Designing an antibody Fv against YurZ

The target is the alkylhydroperoxidase/carboxymuconolactone decarboxylase family protein YurZ from Actinomycetes, possibly one domain of it: MSVDDAVAALLESVLPGEAPLAETLMRMHSDVQARSGLDDRTYLLVRIAALVAVDAPASSYVVNLTVADELGITADDVRGVLIALAPLVGSARAFSGAEKALSALATARRL

The starting Fv is: VH: EVKLVESGGGLVKPGGSLKLSCTASGITVSNYIMSWVRQIPEKRLEWVASIDVEGNTAYPDSVKGRFTISRDNVRNILYLQMSSLRSEDTALYYCARGLFMSYWGQGTLVTVSS VL: DIVMTQAAFSNPVTLGTSASISCRSTKSLLDKYLLFQLYWYLQKPGQSPQLLIYQAFNRLSGVPDRFSSSGSGTDFTLRISRVEAEDVGVYYCAQGLELPITFGGGTKLEIK

Backbone model:
Amino acid sequence: MSVDDAVAALLESVLPGEAPLAETLMRMHSDVQARSGLDDRTYLLVRIAALVAVDAPASSYVVNLTVADELGITADDVRGVLIALAPLVGSARAFSGAEKALSALATARRL
Amino acid sequence: EVKLVESGGGLVKPGGSLKLSCTASGITVSNYIMSWVRQIPEKRLEWVASIDVEGNTAYPDSVKGRFTISRDNVRNILYLQMSSLRSEDTALYYCARGLFMSYWGQGTLVTVSS
Amino acid sequence: DIVMTQAAFSNPVTLGTSASISCRSTKSLLDKYLLFQLYWYLQKPGQSPQLLIYQAFNRLSGVPDRFSSSGSGTDFTLRISRVEAEDVGVYYCAQGLELPITFGGGTKLEIK
Repeated sequence: MSVDDAVAALLESVLPGEAPLAETLMRMHSDVQARSGLDDRTYLLVRIAALVAVDAPASSYVVNLTVADELGITADDVRGVLIALAPLVGSARAFSGAEKALSALATARRL
Repeated sequence: EVKLVESGGGLVKPGGSLKLSCTASGITVSNYIMSWVRQIPEKRLEWVASIDVEGNTAYPDSVKGRFTISRDNVRNILYLQMSSLRSEDTALYYCARGLFMSYWGQGTLVTVSS
Repeated sequence: DIVMTQAAFSNPVTLGTSASISCRSTKSLLDKYLLFQLYWYLQKPGQSPQLLIYQAFNRLSGVPDRFSSSGSGTDFTLRISRVEAEDVGVYYCAQGLELPITFGGGTKLEIK
């Protein structure tokens, strides 16, 4: 049994049935955005700022930036967020976040 | 505020060529994946081309080798060069922002007939 | 290629009641990041399509909250509560999991 098979079996035992965990998590994200009162662009930029502040893994940036083009987010927007955060989080955290965010944006913009 | 305006459609004979333009304002086309989508009258939508920010392109098999998407970053214009046109290419052609088409122009009609 | 299937017509609805539009795919639309890559568009008469819902559940800014989406895997439903006259048009689903991007055939919503 592979590690992936063992993880899948564990998830089934906790949340049995149709892919309920993925649906539940996606609905929670949609509900939070709607209740925030923020437009799509502002909401995404706020999430990027939070990811930098907590030094999130690169996959978290990819998940959030997959729809950057559809929401009108540019590399300049991401750079602006990082510039604004640098005094709060320090240069090391800002540089780590810049690498992850801009790499994720580049990945989202590759065919 | 974003505005995408297609032009260059018209009547063309089978085997002919035509170049469509999409003039953009309110966005810079080189900052996004940009796409062309066509709609056969009263039928399905069909994605036909995308170009990414690095200039890589993608096409479905139905148009691969006959259509070329490109852009002019100075003039902020997206293009679709169509060649070896067939009657089944008759459609309303839209440009759109993004791979998942979050904003669409109004379309330009291409008619391929003898 | 992933085939997206929709019925061509919904039952005509009375203004102020609810409507549901179904979409099926030949393959699960769950990606490796646990996101459902399903998109809903509305084409009002005489207009170009407009995006309503991205990644199965997210309303684009400006889309009224009476539009909601549900489903998982291969079966998705767009629901419109309190249908208004402006909701008339053809609704398309599309998958964004893999190239080529493919659309359903569209479902026409009509008012009684």

The site includes helical surface around Met26, Asp40 and Val62 to Leu71, plus the C-terminal residues Arg109, Arg110 and Leu111. Binder residues carry H: for heavy chain or L: for light chain, numbered sequentially along each; target residues have no prefix. All structures and binding effects here are computed, not measured. Each variant is built on, and compared with, the working design, the best so far.

What happens when the starting Fv receives H:p.Tyr32Ser, H:p.Thr57Ile and L:p.Leu60Phe?

Prediction: a gain, and this becomes the working design. In CDR-L2, L:Phe60 rests against Leu71, which leucine only grazed, plausibly because the ring reaches further. In CDR-H1, H:Ser32 gives up tyrosine's packing on Asp69, while H:Ile57 remains marginal. H:Ser102 adds hydrogen bonds to Glu70. No single mutation can take the credit.

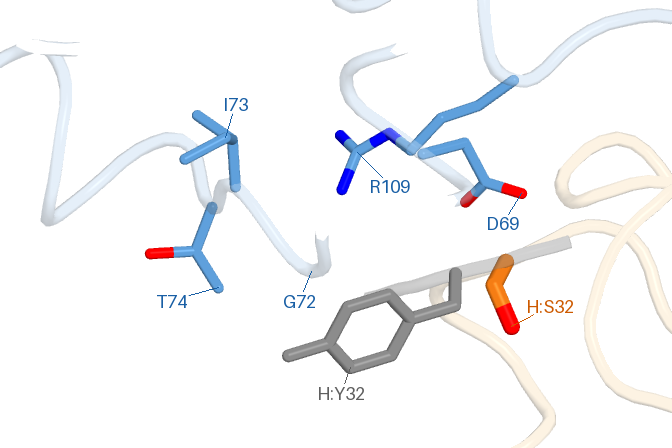
H:p.Tyr32Ser near Asp69 and Arg109, with the old side chain gray, the new one orange and target residues blue. These views use one predicted model apiece and draw its polar contacts as dashes; some don't hold up in repeat predictions, and the text doesn't count them.

How does the design respond to H:p.Thr28Lys, H:p.Asp52Asn and H:p.Ile57Thr?

Prediction: the calculation disfavors them. In CDR-H2, H:Asp52 packed on Arg110 and hydrogen-bonded to the Leu111 backbone; asparagine bonds to the Arg109 backbone instead. The pose shifts, and H:Glu54 loses its salt bridge with Arg110. Removing negative charge beside this arginine-rich tail may be responsible, since the other two positions contribute little contact.

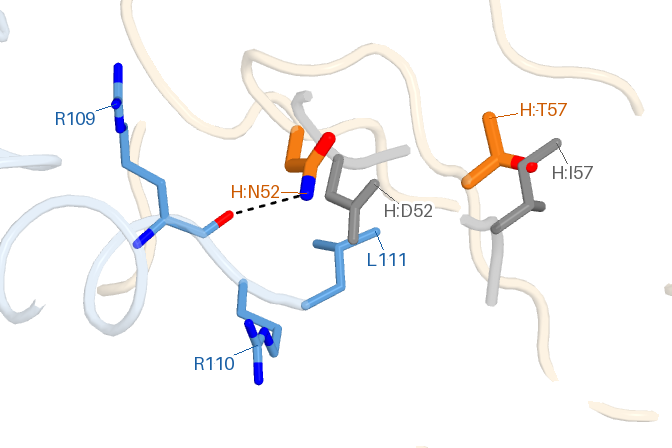
H:p.Asp52Asn and H:p.Ile57Thr with Arg109, Arg110 and Leu111.

What follows from H:p.Asn31Trp, H:p.Phe100Lys and L:p.Tyr54Leu?

Prediction: a large loss. The model cannot place the Fv reliably, so there are no new contacts to read. Previously H:Asn31 bonded through its backbone to Arg109, H:Phe100 in CDR-H3 lay against Glu70, and framework L:Tyr54 covered Val67. Lysine might seem suited to Glu70, but it sacrifices a broad packing surface.

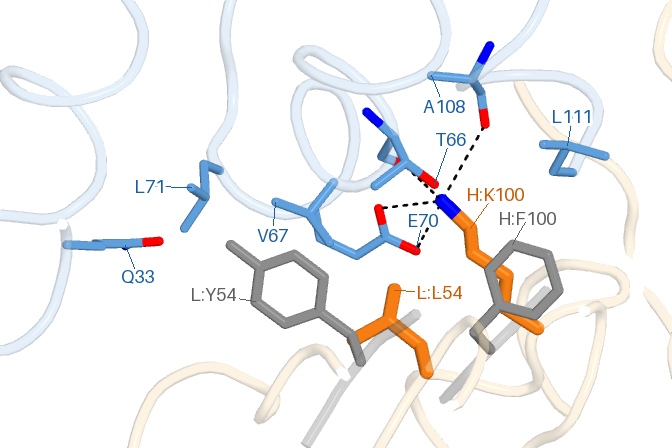
H:p.Phe100Lys and L:p.Tyr54Leu with Thr66, Val67, Glu70 and Leu71.

What about H:p.Ile57Val, L:p.Phe36Tyr and L:p.Phe57Tyr?

Prediction: the combination is neutral and is not kept. L:Tyr57 preserves phenylalanine's contacts with Met26 and Ser30 and extends to Glu23 and Arg27. L:Tyr36 only brushes Ala22 and Met26, and H:Val57 stays peripheral. These conservative changes seem tolerated, but extra contacts need not bring a predicted benefit.

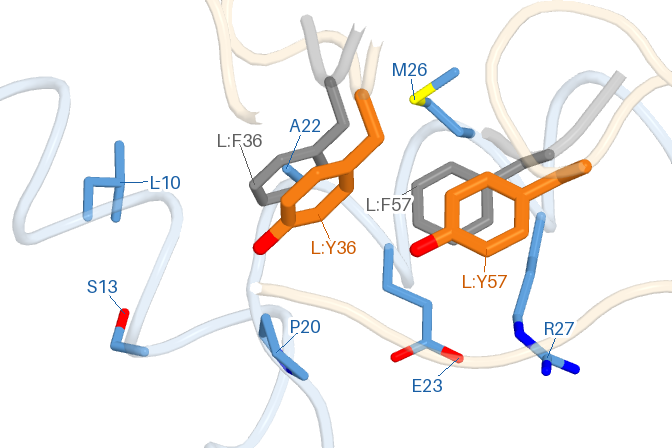
L:p.Phe57Tyr and L:p.Phe36Tyr with Ala22, Glu23, Met26 and Arg27.

How do H:p.Ser32Lys, H:p.Tyr103Trp and L:p.Leu35Ala fare?

Prediction: they are strongly deleterious, leaving no dependable pose. H:Ser32 was just within reach of Asp69, H:Tyr103 had no stable contact, and L:Leu35 in CDR-L1 leaned on Thr66. Lysine could crowd the first position and alanine could leave a gap at the last, but the cause is unresolved.

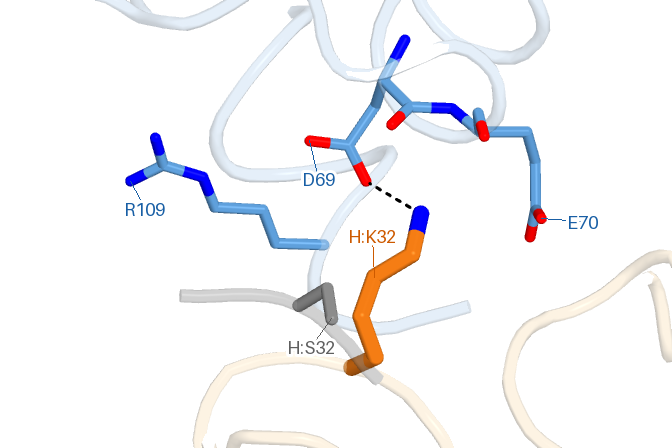
H:p.Ser32Lys with Asp69, Glu70 and Arg109.

What is the effect of H:p.Gly98Leu, H:p.Leu99Gln and L:p.Phe57Val?

Prediction: the calculation heavily disfavors this variant. H:Gln99 bonds to the Thr66 backbone, abandoning leucine's contacts with Glu70 and Leu111. H:Arg97 and H:Phe100 also lose hydrogen bonds to Glu70, suggesting that a side chain in place of glycine may distort CDR-H3. L:Val57 still meets Met26 but loses the bond to Ser30.

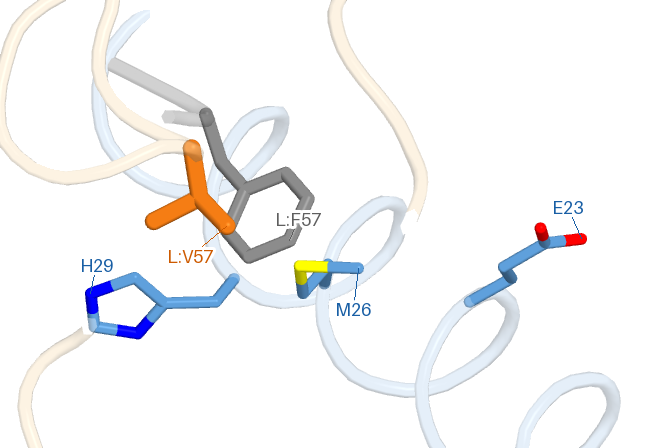
L:p.Phe57Val with Glu23, Met26 and His29.

Where do H:p.Phe100Lys, L:p.Leu34Tyr and L:p.Ser61Asn lead?

Prediction: to a large loss, with no trustworthy pose. L:Leu34 had no lasting contact, while L:Ser61 bonded through its backbone to Asp40. Lysine at H:100 has now accompanied two such losses with different partners, which casts suspicion on removing the ring beside Glu70 without proving the case.

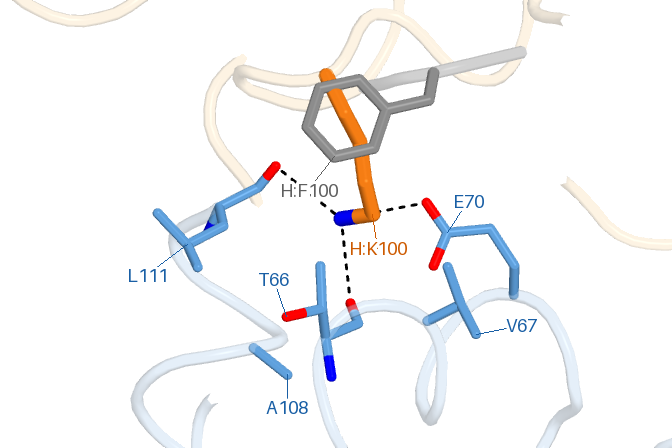
H:p.Phe100Lys with Thr66, Val67 and Glu70.

What comes of H:p.Asn31Asp, H:p.Ile33Val and L:p.Leu34Gly?

Prediction: they are beneficial and enter the working design. H:Asp31 retains the backbone bond to Arg109, and its charge may complement the basic tail. The smaller H:Val33 keeps Arg109 but releases Asp69 and Leu111; L:Gly34 merely skims Leu11. Meanwhile H:Arg97 gains a salt bridge with Asp69 and H:Phe100 reaches Thr66, perhaps outweighing contacts lost by H:Leu99 and H:Ser102.

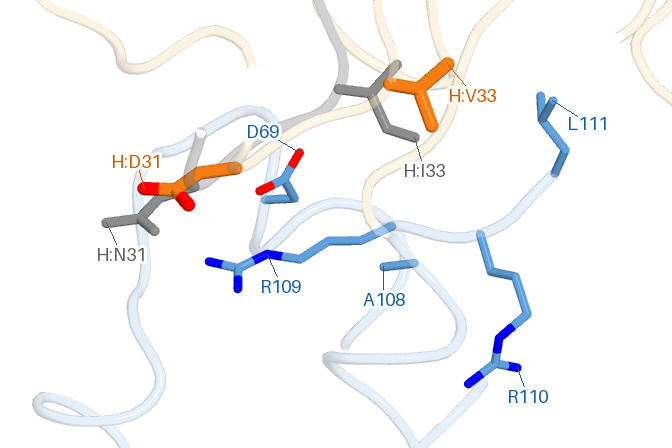
H:p.Ile33Val and H:p.Asn31Asp with Asp69, Arg109 and Leu111.

How does the calculation treat H:p.Val53Ile, H:p.Leu99Lys and H:p.Tyr103Ile?

Prediction: it favors them, and all are carried forward. H:Lys99 keeps the backbone bond to Glu70 and adds bonds to the Thr107 and Arg110 backbones. An amine suits the exposed carbonyls at a helix end, as leucine cannot. H:Ile53 still packs on Arg109 and adds a backbone-to-backbone bond there, while H:Ile103 loses a faint touch on Glu70. H:Ser32 now bonds to Asp69. Any of these may contribute.

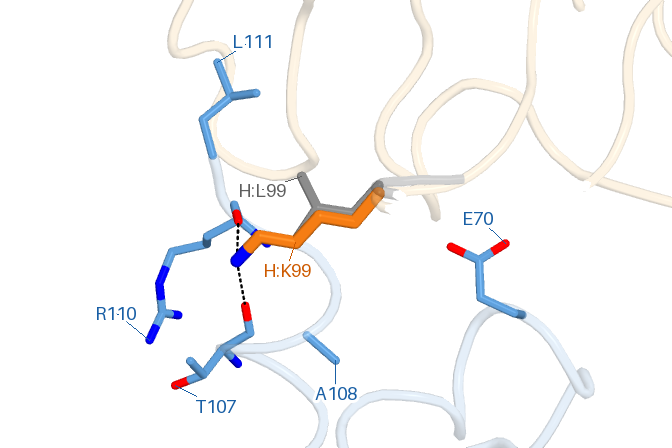
H:p.Leu99Lys with Glu70, Thr107 and Arg110.

What happens with H:p.Ser32Tyr, H:p.Val33Ile and H:p.Lys99Arg?

Prediction: a loss. H:Arg99 preserves lysine's bonds and adds one to Ala108, and H:Ile33 adds contact with Leu111. However, H:Tyr32 replaces serine's hydrogen bond to Asp69 with packing, and H:Arg97 moves its salt bridge from Asp69 to Glu70. The bulkier CDR-H1 may disturb the polar network around Asp69.

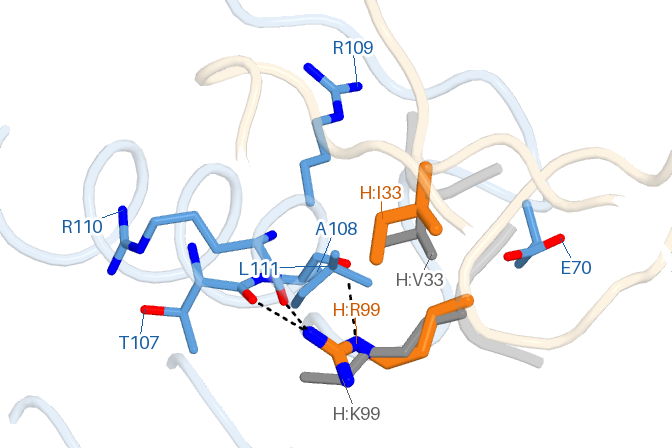
H:p.Lys99Arg and H:p.Val33Ile with Thr107, Ala108, Arg110 and Leu111.

What do H:p.Ile53Gln, H:p.Lys99Tyr and L:p.Tyr33Met do?

Prediction: they are sharply deleterious. H:Tyr99 lies against Arg109 without lysine's bonds to Thr107 and Arg110. H:Gln53 leaves Arg109 for Arg110, forfeiting the backbone pairing. In CDR-L1, tyrosine spanned Ser59, Val62 and Val63, whereas the narrower methionine covers only Val63. Each change plausibly costs something.

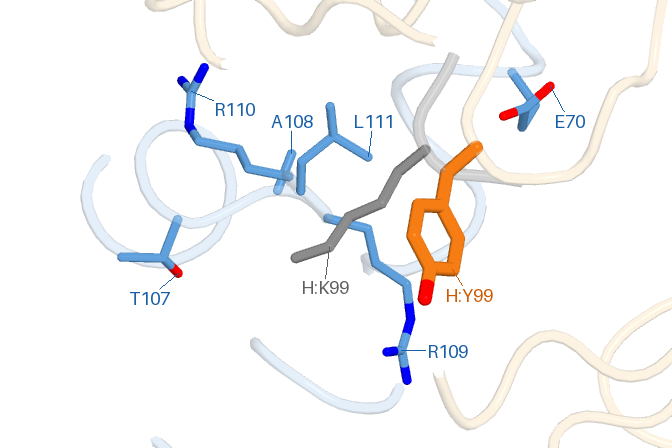
H:p.Lys99Tyr with Thr107, Arg109 and Arg110.

How does the design take H:p.Ser50Phe, H:p.Glu54Tyr and H:p.Arg97Ile?

Prediction: the result is a large loss. H:Phe50 contacts Leu111, as serine did. H:Tyr54 still meets Arg110 but cannot form glutamate's salt bridge, and H:Ile97 gives up arginine's bridge and other contacts with Asp69. Packing is probably a poor substitute for these charge pairs.

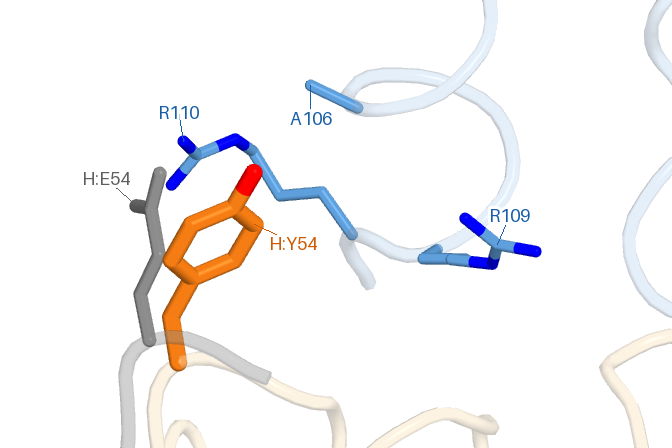
H:p.Glu54Tyr with Ala106, Arg109 and Arg110.

What results from H:p.Asp52Trp, L:p.Lys32Ile and L:p.Phe60Trp?

Prediction: the variant is strongly disfavored. H:Trp52 only grazes the tail that aspartate held, and neighboring contacts with Arg109 and Leu111 disappear, suggesting the ring fits poorly. L:Trp60 keeps Glu70 and Leu71 but loses Val67. L:Ile32 drops a slight contact with Leu11.

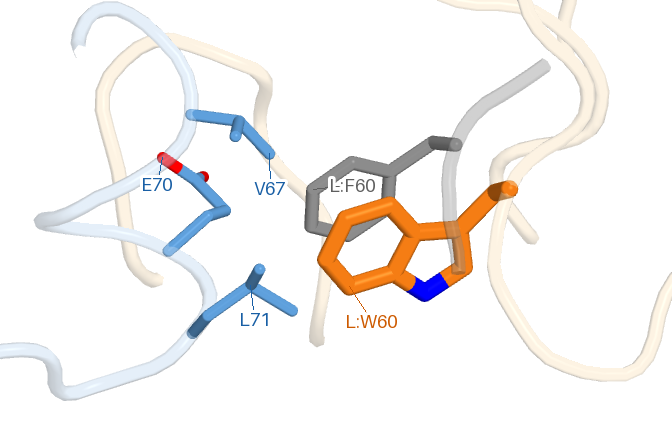
L:p.Phe60Trp with Val67, Glu70 and Leu71.

What is the outcome of H:p.Ser50Thr, L:p.Tyr54Leu and L:p.Ser61Asp?

Prediction: a steep loss. H:Thr50 and L:Leu54 retain their respective contacts with Leu111 and Val67, though L:Phe60 slips off Val67. L:Asp61 replaces serine's hydrogen bond to Asp40 with a close approach of negative charges, making repulsion a likely contributor.

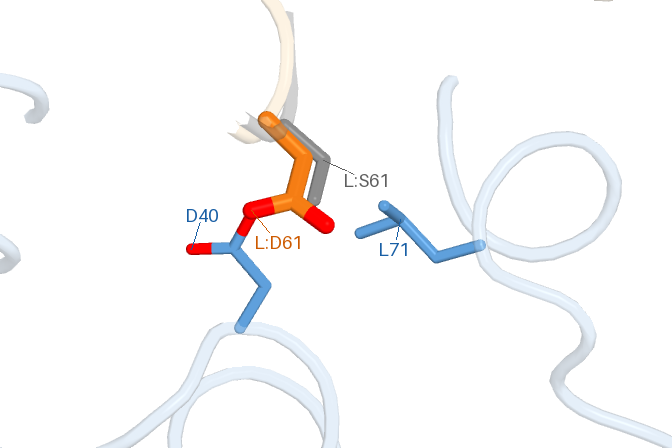
L:p.Ser61Asp with Asp40 and Leu71.

What follows from H:p.Ser50Glu, H:p.Phe100Thr and L:p.Lys27Arg?

Prediction: they are severely deleterious, and the pose becomes uncertain. H:Phe100 covered Thr66, Val67 and Glu70, probably too much surface for threonine. Glutamate at H:50 also introduces bulk and charge where serine met Leu111, while L:Lys27 had no steady contact. The effects cannot be separated.

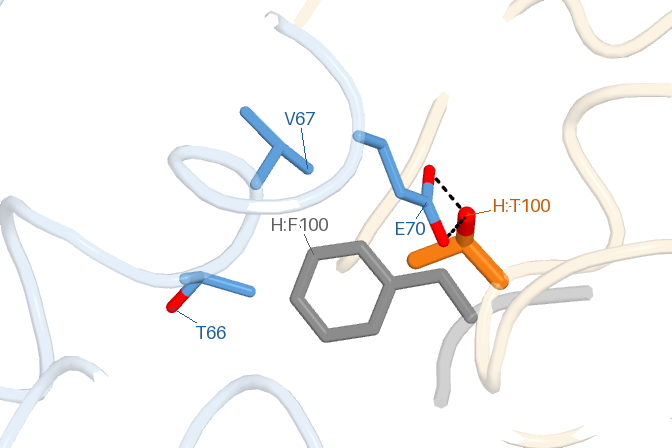
H:p.Phe100Thr with Thr66, Val67 and Glu70.

The best design combines the first, eighth and ninth variants. It is predicted to be far better than the start, with a confidently modelled interface: VH: EVKLVESGGGLVKPGGSLKLSCTASGITVSDSVMSWVRQIPEKRLEWVASIDIEGNIAYPDSVKGRFTISRDNVRNILYLQMSSLRSEDTALYYCARGKFMSIWGQGTLVTVSS VL: DIVMTQAAFSNPVTLGTSASISCRSTKSLLDKYGLFQLYWYLQKPGQSPQLLIYQAFNRFSGVPDRFSSSGSGTDFTLRISRVEAEDVGVYYCAQGLELPITFGGGTKLEIK

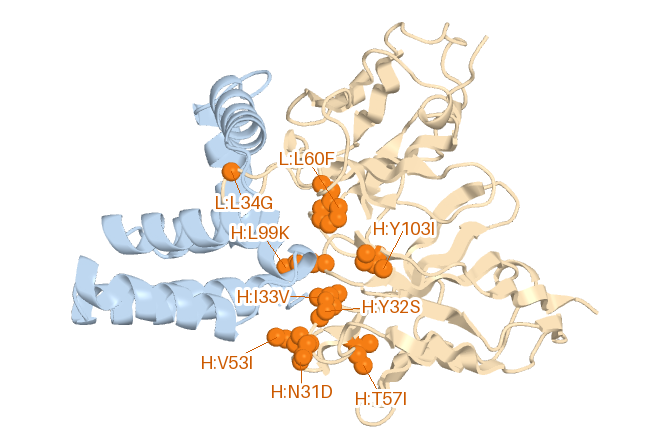
The final complex, with the target pale blue, the binder pale orange and side chains differing from the start as orange spheres.

So what does this target want? Because mutations came in groups, the preferences are inferences. At Asp69 and Glu70, the predictions favor small polar H:Ser32, positive H:Arg97 and a CDR-H3 that keeps H:Gly98, with H:Phe100 lying across Thr66, Val67 and Glu70. At the C-terminal tail, they favor acidic H:Asp52 and H:Glu54, aliphatic H:Val33 and H:Ile53, small H:Ser50, and H:Lys99 donating hydrogen bonds to the backbone.

On the light chain, they favor hydrophobic cover: L:Tyr33 on Val62 and Val63, L:Leu35 and an aromatic L:57 on Met26, and L:Tyr54 and L:Phe60 around Val67, with neutral L:Ser61 bonding to Asp40. They argue against removing the H:Phe100 ring, adding bulk at H:32 or H:52, trading salt bridges for packing, and placing an acid beside Asp40.